An exposed helical surface that mixes greasy side chains with acidic ones poses a chemical problem: a binder must cover the nonpolar patches without stranding the charges away from water. The target here is a Retrotransposon Copia-like N-terminal domain-containing protein from Prunus dulcis, and the binder is a 77-residue minibinder. All structures and binding outcomes here come from computation, not experiment.

Target sequence: MGDSFGTFKVEPSSPYYINNSDHPGLVIVPKPLNGDNYATWRRFMTVSLNAKNKLGFVDGTLKKPSLESNRDEHEVWMCCNDMVFSWIVNMLDPEINDSVIYCTTAHAIWEDLRE

Starting binder, the initial running best: HRRRHPGDTPEDVRARMRVRLAMIQLAYELAERFPGKTAEIFEAYYRFRKELEESPAEDFPRIVRDFLERLREILAQ

Here is the predicted structure of the unmutated complex.
């Protein structure tokens, strides 16, 4: 068991819960995002993220906690955000990867890719 | 010398992202294989991520090496 709030074994319904199905390969889209398939890619990504209870990281509804007032939750949020970020990047055509190198959050990359 | 992103080249920004993504993916894989170590693995990842963010790109090999060594210690327990 981890110490303090830093444990990732909160309730299974929590957006911070990490389970054995959180592999990057478990996010399924027909093919990586390219210049022509955004609508289809977004739909499948959304289904996958919702199934993992992580949609809040991309739609802006799950906000980064204050480091000063909620350090343990901030730490967990950052790890989960990086997980979601990595899932999105793994489903991008390499040519698109260079356009998102300045994004630092899953929400930022999700919004950037809309255009 | 120490930079907090002001002097980063586009290549440095890309490297910082690539290292971060590789290490979070490794942390996932280890936490899956060693579920009793999940909290310690991600605490180590958070410290690595913080140092990566605060350091110039020339330090990344050392920062990665330190993180990997910490992971080995956690898994050896």
């Amino acid at each position: 068991m981890g110490d303090s709030f830093g444990t990732f074994k909160v309730e299974p319904s929590s957006p911070y819960y990490i389970n054995n199905s959180d592999h990057p390969g478990l996010v399924i889209v027909p093919k990586p995002l390219n210049g022509d398939n955004y609508a289809t890619w977004r739909r499948f990504m959304t289904v996958s993220l919702n199934a993992k209870n992580k949609l809040g990281f991309v739609d802006g509804t799950l906000k980064k906690p204050s480091l000063e007032s909620n350090r343990d939750e901030h730490e967990v949020w950052m790890c989960c955000n990086d997980m979601v970020f990595s899932w999105i990047v793994n489903m991008l055509d390499p040519e698109i990867n260079d356009s998102v190198i300045y994004c630092t959050t899953a929400h930022a990359i999700w919004e950037d890719l809309r255009e | 010398h120490r930079r907090r992103h002001p002097g980063d080249t586009p290549e440095d920004v890309r490297a910082r992202m690539r290292v971060r993504l590789a290490m979070i993916q490794l942390a996932y894989e280890l936490a899956e294989r060693f579920p009793g170590k999940t909290a310690e693995i991600f605490e180590a990842y958070y410290r690595f991520r913080k140092e990566l963010e605060e350091s110039p790109a020339e330090d990344f090999p050392r920062i990665v090496r330190d993180f990997l060594e910490r992971l080995r210690e956690i898994l050896a327990q």

Problem: What happens when the binder takes Ile24Met and Tyr46Asn?

Solution: The design ranks far worse, with no reliable pose. Ile24 rests on target Asp82 and Met83, while Tyr46 hydrogen-bonds to target His74 and covers Glu75 and Met78. A short asparagine probably cannot replace that ring, though either substitution could be responsible.

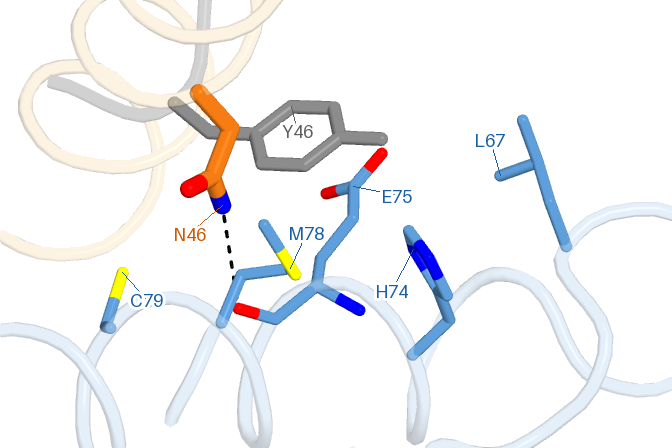
Tyr46Asn near target His74, Glu75 and Met78, with the old side chain gray, the new one orange and the target blue. Dashes in these pictures mark polar contacts in a single prediction; the description keeps to bonds found in a majority of the models.

Problem: How does the binder fare with Arg14His, Arg20Phe and Arg49Tyr?

Solution: Predicted binding is greatly reduced, and the placement becomes uncertain. Arg14 and Arg49 form salt bridges with target Asp98 and Asp82 respectively, and Arg20 also touches Asp82. Largely neutral rings likely leave these acids without partners.

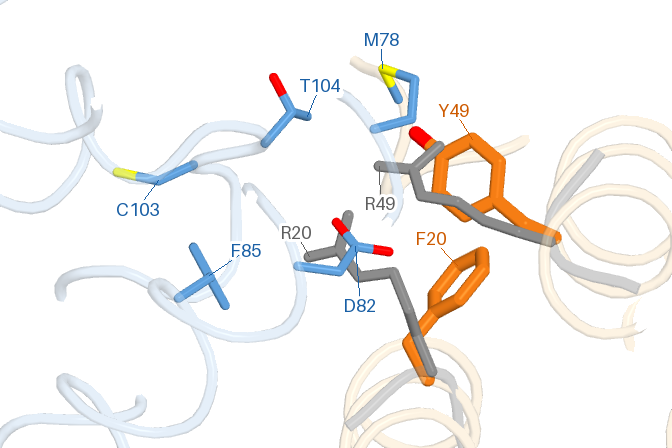
Arg20Phe and Arg49Tyr near target Met78, Asp82 and Phe85.

Problem: What follows from Met17Arg, Glu32Gln and Arg49Lys?

Solution: Predicted binding is essentially unchanged. Arg17 keeps methionine's contacts with target Phe85 and Ile101 and adds hydrogen bonds to Asn97 and nearby backbone. Gln32 engages target Ile18, while Lys49 preserves the Asp82 salt bridge but loses Met78. The extra bonds bring no net gain, so the running best stays.

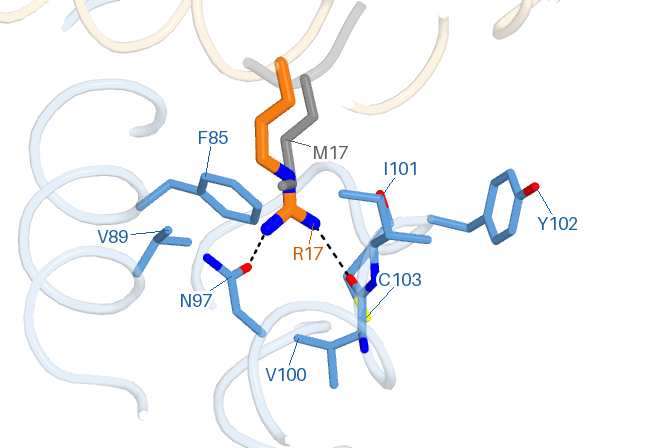
Met17Arg near target Phe85, Asn97 and Ile101.

Problem: Where do Arg14Tyr, Met17Leu and Tyr45Met leave the design?

Solution: It ranks far worse and has no trustworthy pose. The substitutions remove both Arg14's charge beside target Asp98 and Tyr45's hydroxyl, which hydrogen-bonds to target Asp82. Losing these polar links plausibly outweighs the conservative change at position 17.

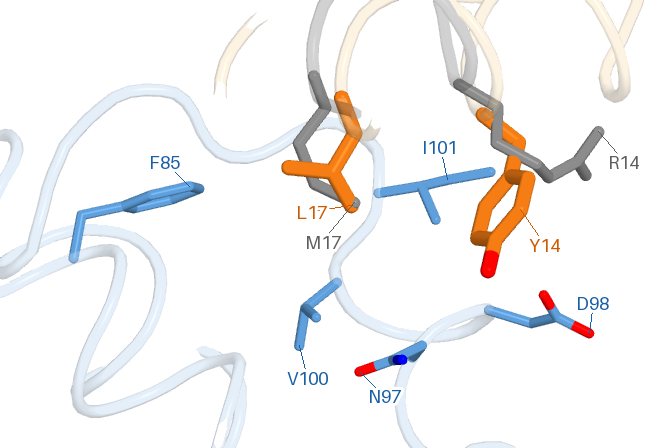
Met17Leu and Arg14Tyr near target Phe85, Asp98 and Ile101.

Problem: What do Leu21Gly, Ile24Leu and Ala39Gly do?

Solution: They sharply reduce predicted binding, leaving the pose unresolved. Leu21 covers target Phe85, Ser86 and Val89, which glycine cannot do. Ala39 only grazes the target, but a glycine in each helix may also loosen the binder's fold.

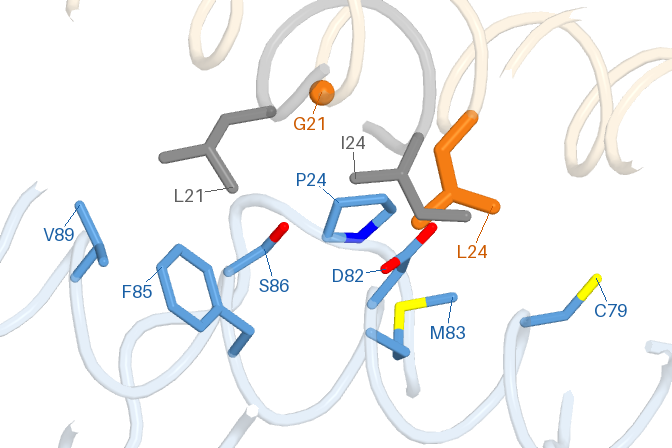
Ile24Leu and Leu21Gly near target Met83, Phe85 and Val89.

Problem: How do Met17Leu and Arg49Trp compare with the running best?

Solution: The pair ranks worse. Leu17 still meets target Phe85 and Ile101, whereas Trp49 retains target Met78 but gives up the salt bridge to Asp82. That loss is the likelier cause, perhaps compounded by binder Arg47 now approaching target Arg71.

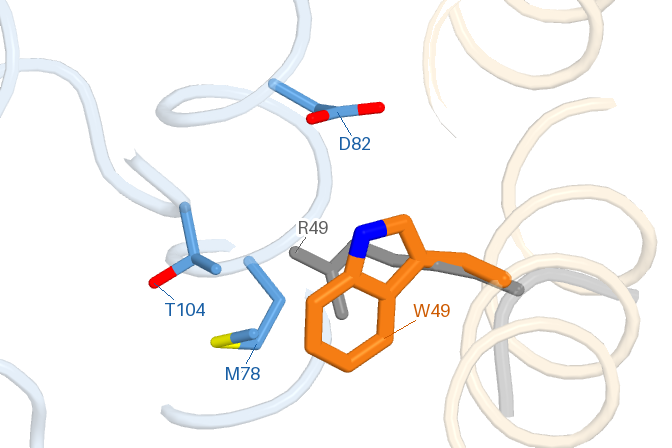
Arg49Trp near target Met78 and Asp82.

Problem: What comes of Ile24Met with Phe42Tyr?

Solution: Predicted binding is heavily reduced, and no dependable pose emerges. Phe42 lies against target Phe8, Ile18 and Cys79, a nonpolar setting that may not suit a hydroxyl. Ile24Met, however, now appears in two poorly ranked designs and could equally be the cause.

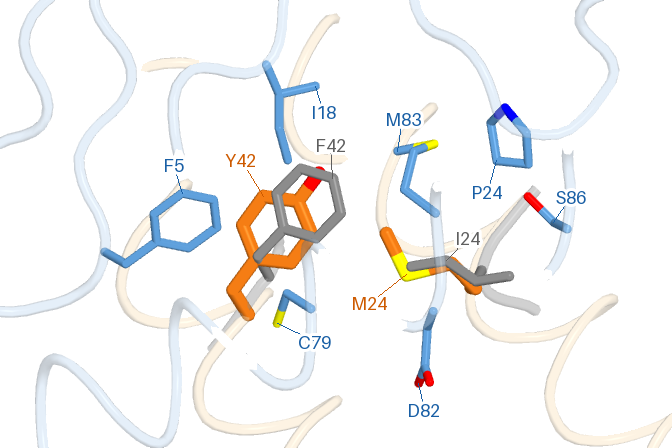
Ile24Met and Phe42Tyr near target Ile18, Cys79 and Met83.

Problem: What is the effect of Arg20Phe and Tyr45Asn?

Solution: The design ranks far worse, without a convincing pose. Both original residues contact target Asp82. Phenylalanine offers the carboxylate no hydrogen bond, and asparagine is probably too short to reach it.

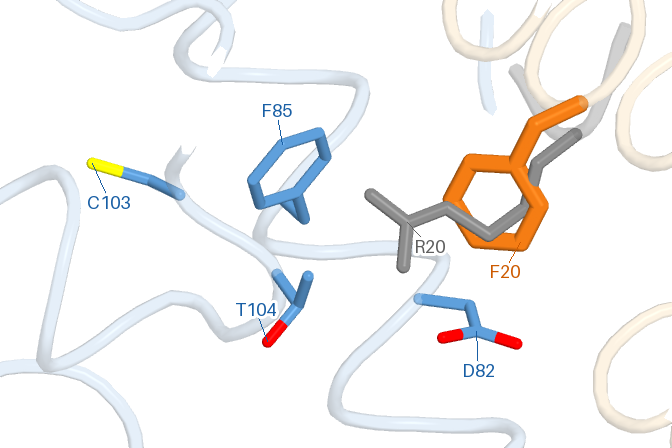
Arg20Phe near target Asp82 and Phe85.

Problem: And if the binder carries Tyr45Lys and Arg49Ser?

Solution: Predicted binding is much reduced, with the docking in doubt. Tyr45's hydrogen bond and Arg49's salt bridge both serve target Asp82. Lysine supplies a positive charge, but apparently cannot stand in for the two together.

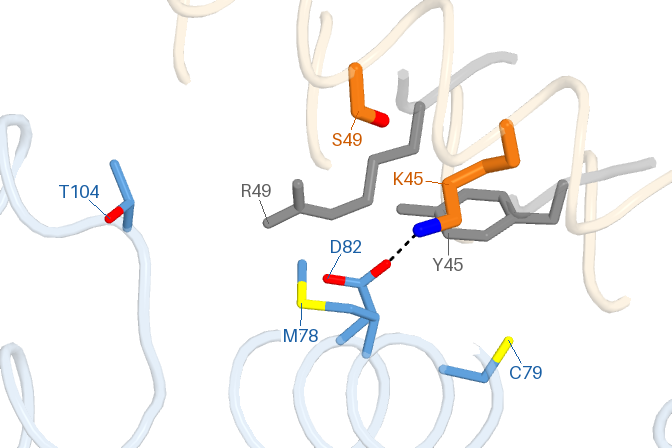
Arg49Ser and Tyr45Lys near target Met78 and Asp82.

Problem: How do Leu21Lys and Arg49Trp fare together?

Solution: They rank far worse and yield no credible pose. Trp49 again removes a charge partner for target Asp82. The drop exceeds that of the earlier Trp49 design, suggesting that lysine is poorly suited to leucine's place against target Phe85 and Val89.

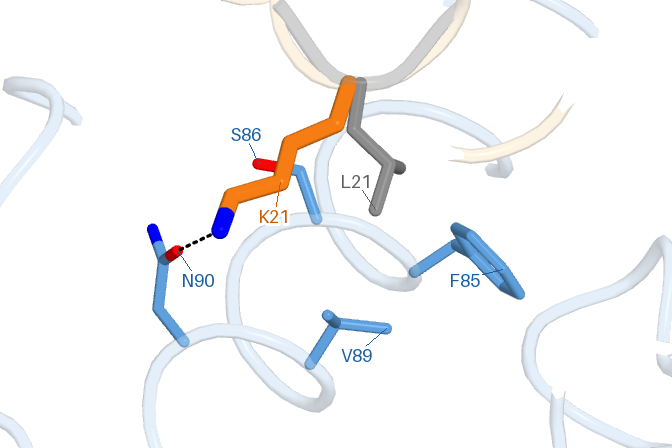
Leu21Lys near target Phe85, Ser86 and Val89.

Problem: What results from Leu21Phe, Gln25Leu and Tyr46Asn?

Solution: Predicted binding is reduced. Phe21 keeps leucine's partners, although binder Met17 loses target Phe85. Leu25 trades a hydrogen bond to target Asn90 for contact with Met83. Asn46 hydrogen-bonds to target Glu75 but leaves His74 and Met78, so lost coverage may contribute.

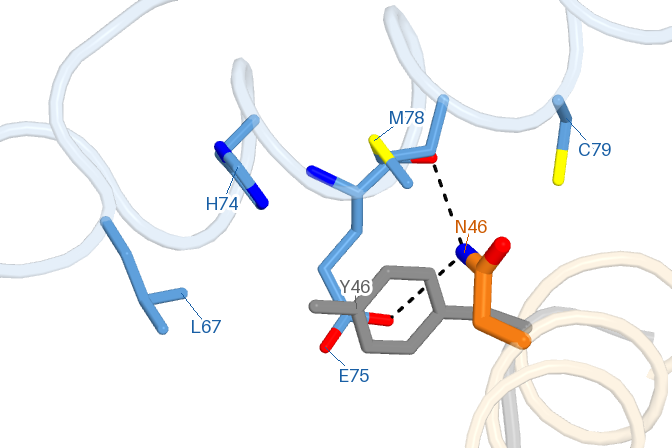
Tyr46Asn near target His74, Glu75 and Met78.

Problem: What do Phe42Ile, Tyr46Asp and Arg49Ser bring?

Solution: The design ranks far worse, and its pose is unreliable. Helix 2 gives up two aromatic rings and its salt bridge to target Asp82. Asp46 would also sit near target Glu75, where repulsion is likely.

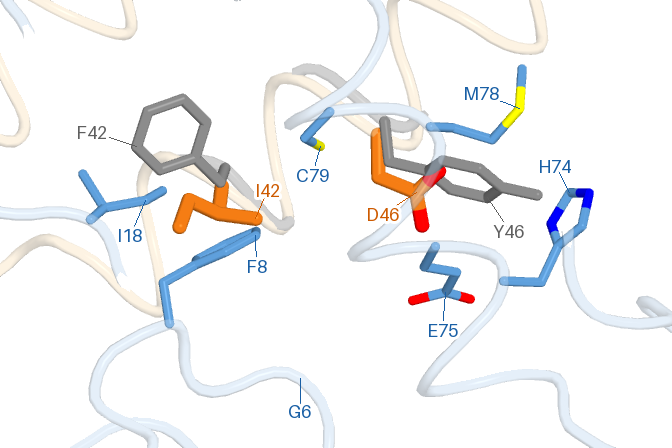
Tyr46Asp and Phe42Ile, laid onto the earlier design's pose, near target Ile18, Glu75 and Met78.

Problem: How does the interface respond to Ile24Tyr and Gln25Gly?

Solution: Predicted binding is reduced. Tyr24 extends isoleucine's contacts to target Pro24 and Cys79, while Gly25 loses the hydrogen bond to target Asn90. The pose shifts, and binder Arg20 and Tyr45 both leave target Asp82. The bulky ring may gain its contacts by displacing more useful ones.

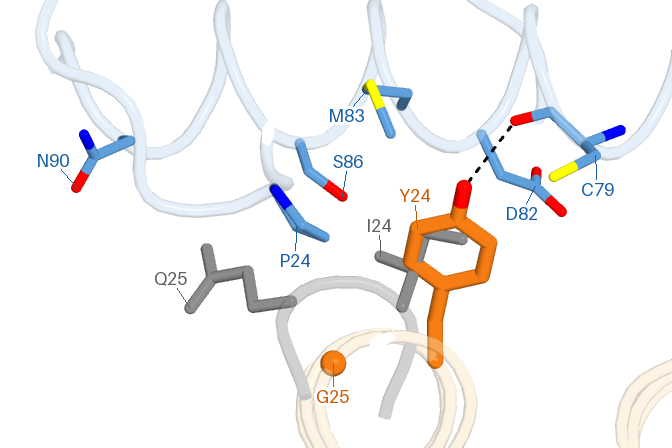
Ile24Tyr and Gln25Gly near target Pro24, Met83 and Asn90.

Problem: What happens with Thr38Glu and Phe42Leu?

Solution: Predicted binding is improved, and this design becomes the running best. Thr38 only brushes target Phe8, whereas Glu38 rests on Ile18. Leu42 keeps target Cys79 and exchanges Phe8 and Ile18 for Phe5. The pair may fit this nonpolar edge better, but neither can be credited alone.

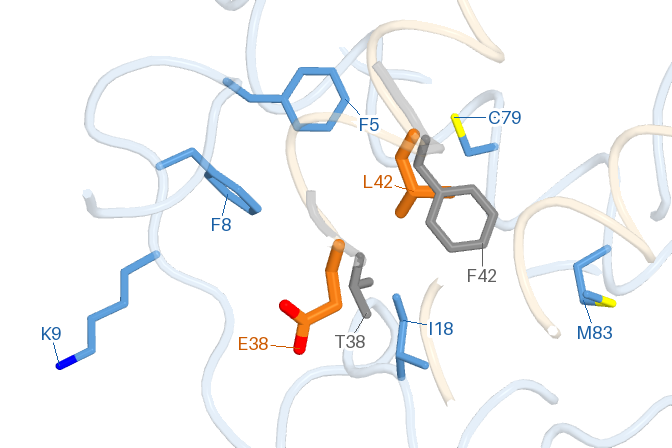
Phe42Leu and Thr38Glu near target Phe5, Ile18 and Cys79.

Problem: On that background, what do Arg14Tyr, Arg20Asn and Gln25Lys do?

Solution: The design ranks far worse, with no settled pose. In the running best, Arg14 pairs with target Asp98, Arg20 now pairs with Asp82, and Gln25 touches target Pro24 and Ser86. Removing both salt bridges probably costs more than Lys25 can return.

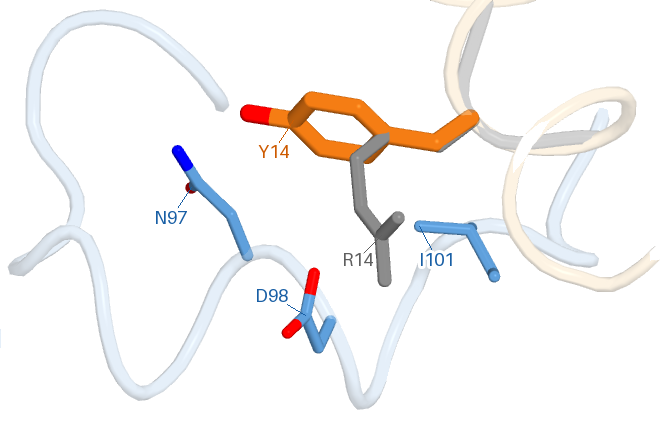
Arg14Tyr, laid onto the earlier design's pose, near target Asp98 and Ile101.

Problem: What follows from Leu42Thr and Tyr45Phe?

Solution: Predicted binding is greatly reduced. Thr42 holds target Cys79 but loses Phe5. Phe45 still lies against target Asp82, yet has no hydroxyl to bond with it. This fits the other position 45 variants, although Thr42 may share the blame.

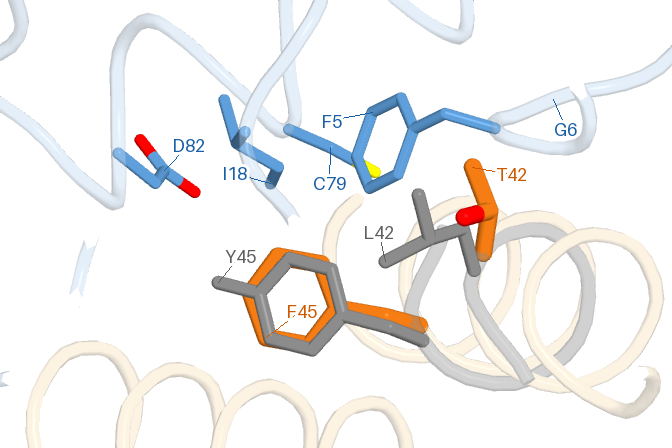
Leu42Thr and Tyr45Phe near target Phe5, Cys79 and Asp82.

Problem: Where do Leu21Val and Glu32His land?

Solution: They rank better and enter the running best. Val21 keeps leucine's contacts with target Phe85, Ser86 and Val89. His32 settles on target Ile18 and Asn19, where glutamate made little contact, which may explain the gain. Elsewhere, binder Arg20 trades its salt bridge for a bond to target Cys103's backbone, and binder Glu43 approaches the like charge of target Glu75.

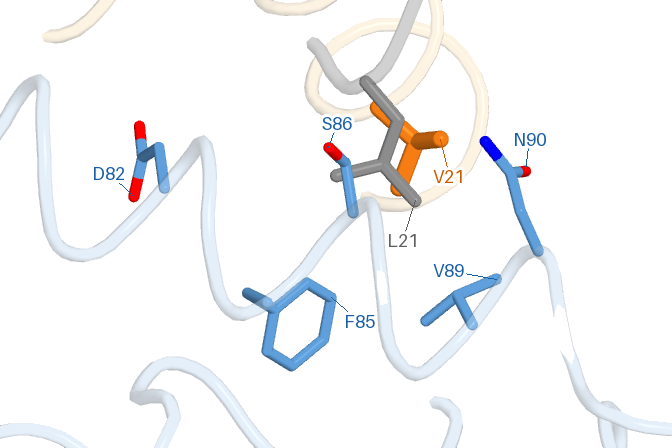
Leu21Val near target Phe85, Ser86 and Val89.

Problem: What do Ile24Val, Glu29Tyr and Glu43Arg do?

Solution: Predicted binding is improved, and all three are kept. Arg43 replaces the repulsion from target Glu75 with salt bridges to Asp72 and Glu75, and also touches target Phe5. Val24 releases target Cys79 but keeps Asp82 and Met83, binder Arg20 regains its salt bridge, and position 29 has no steady contact before or after. The charge reversal is the most plausible cause, though it is not tested alone.

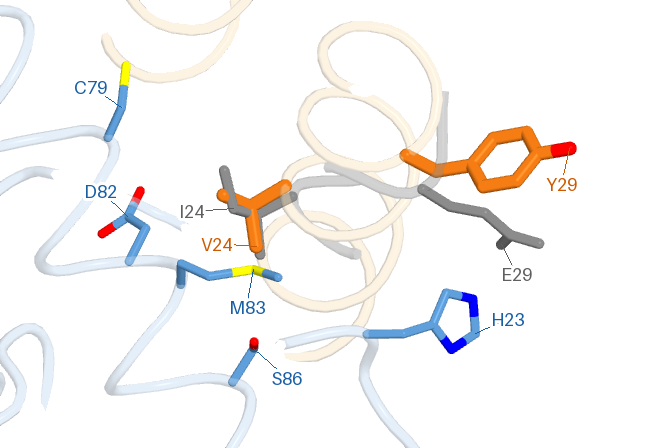
Ile24Val and Glu29Tyr near target His23, Asp82 and Met83.

This last design is the overall best, ranking far better than the start with a confidently predicted interface. It carries Leu21Val, Ile24Val, Glu29Tyr, Glu32His, Thr38Glu, Phe42Leu and Glu43Arg.

Final binder: HRRRHPGDTPEDVRARMRVRVAMVQLAYYLAHRFPGKEAEILRAYYRFRKELEESPAEDFPRIVRDFLERLREILAQ

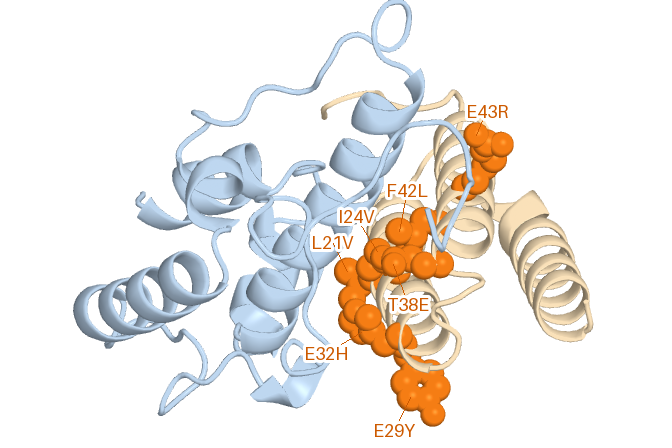
The final complex, with the target pale blue, the binder pale orange and the side chains that differ from the start as orange spheres.

The predictions favor a binder that answers this target's acids. Binder Arg20, Tyr45 and Arg49 surround target Asp82, with lysine apparently tolerated at 49. Binder Arg14 pairs with target Asp98, and Arg43 with Asp72 and Glu75. Between these charges, the predictions favor compact nonpolar side chains at binder positions 21 and 24, against target Phe85, Val89 and Met83. Binder Val13 and Met17 cover target Ile101, His32 meets Ile18, and Tyr46 spans His74 to Met78. Binder Glu38 and Leu42 are less certain guides, since in the final model the former sits near the like charge of target Asp3 and the latter makes no steady contact.

Because the substitutions come in groups, the warnings are inferences too. The predictions disfavor removing the positive charges at binder positions 14, 20 and 49, losing Tyr45's hydroxyl, shortening Tyr46 or placing an acid near target Glu75. They also weigh against glycine or lysine at position 21 and a bulky ring at 24.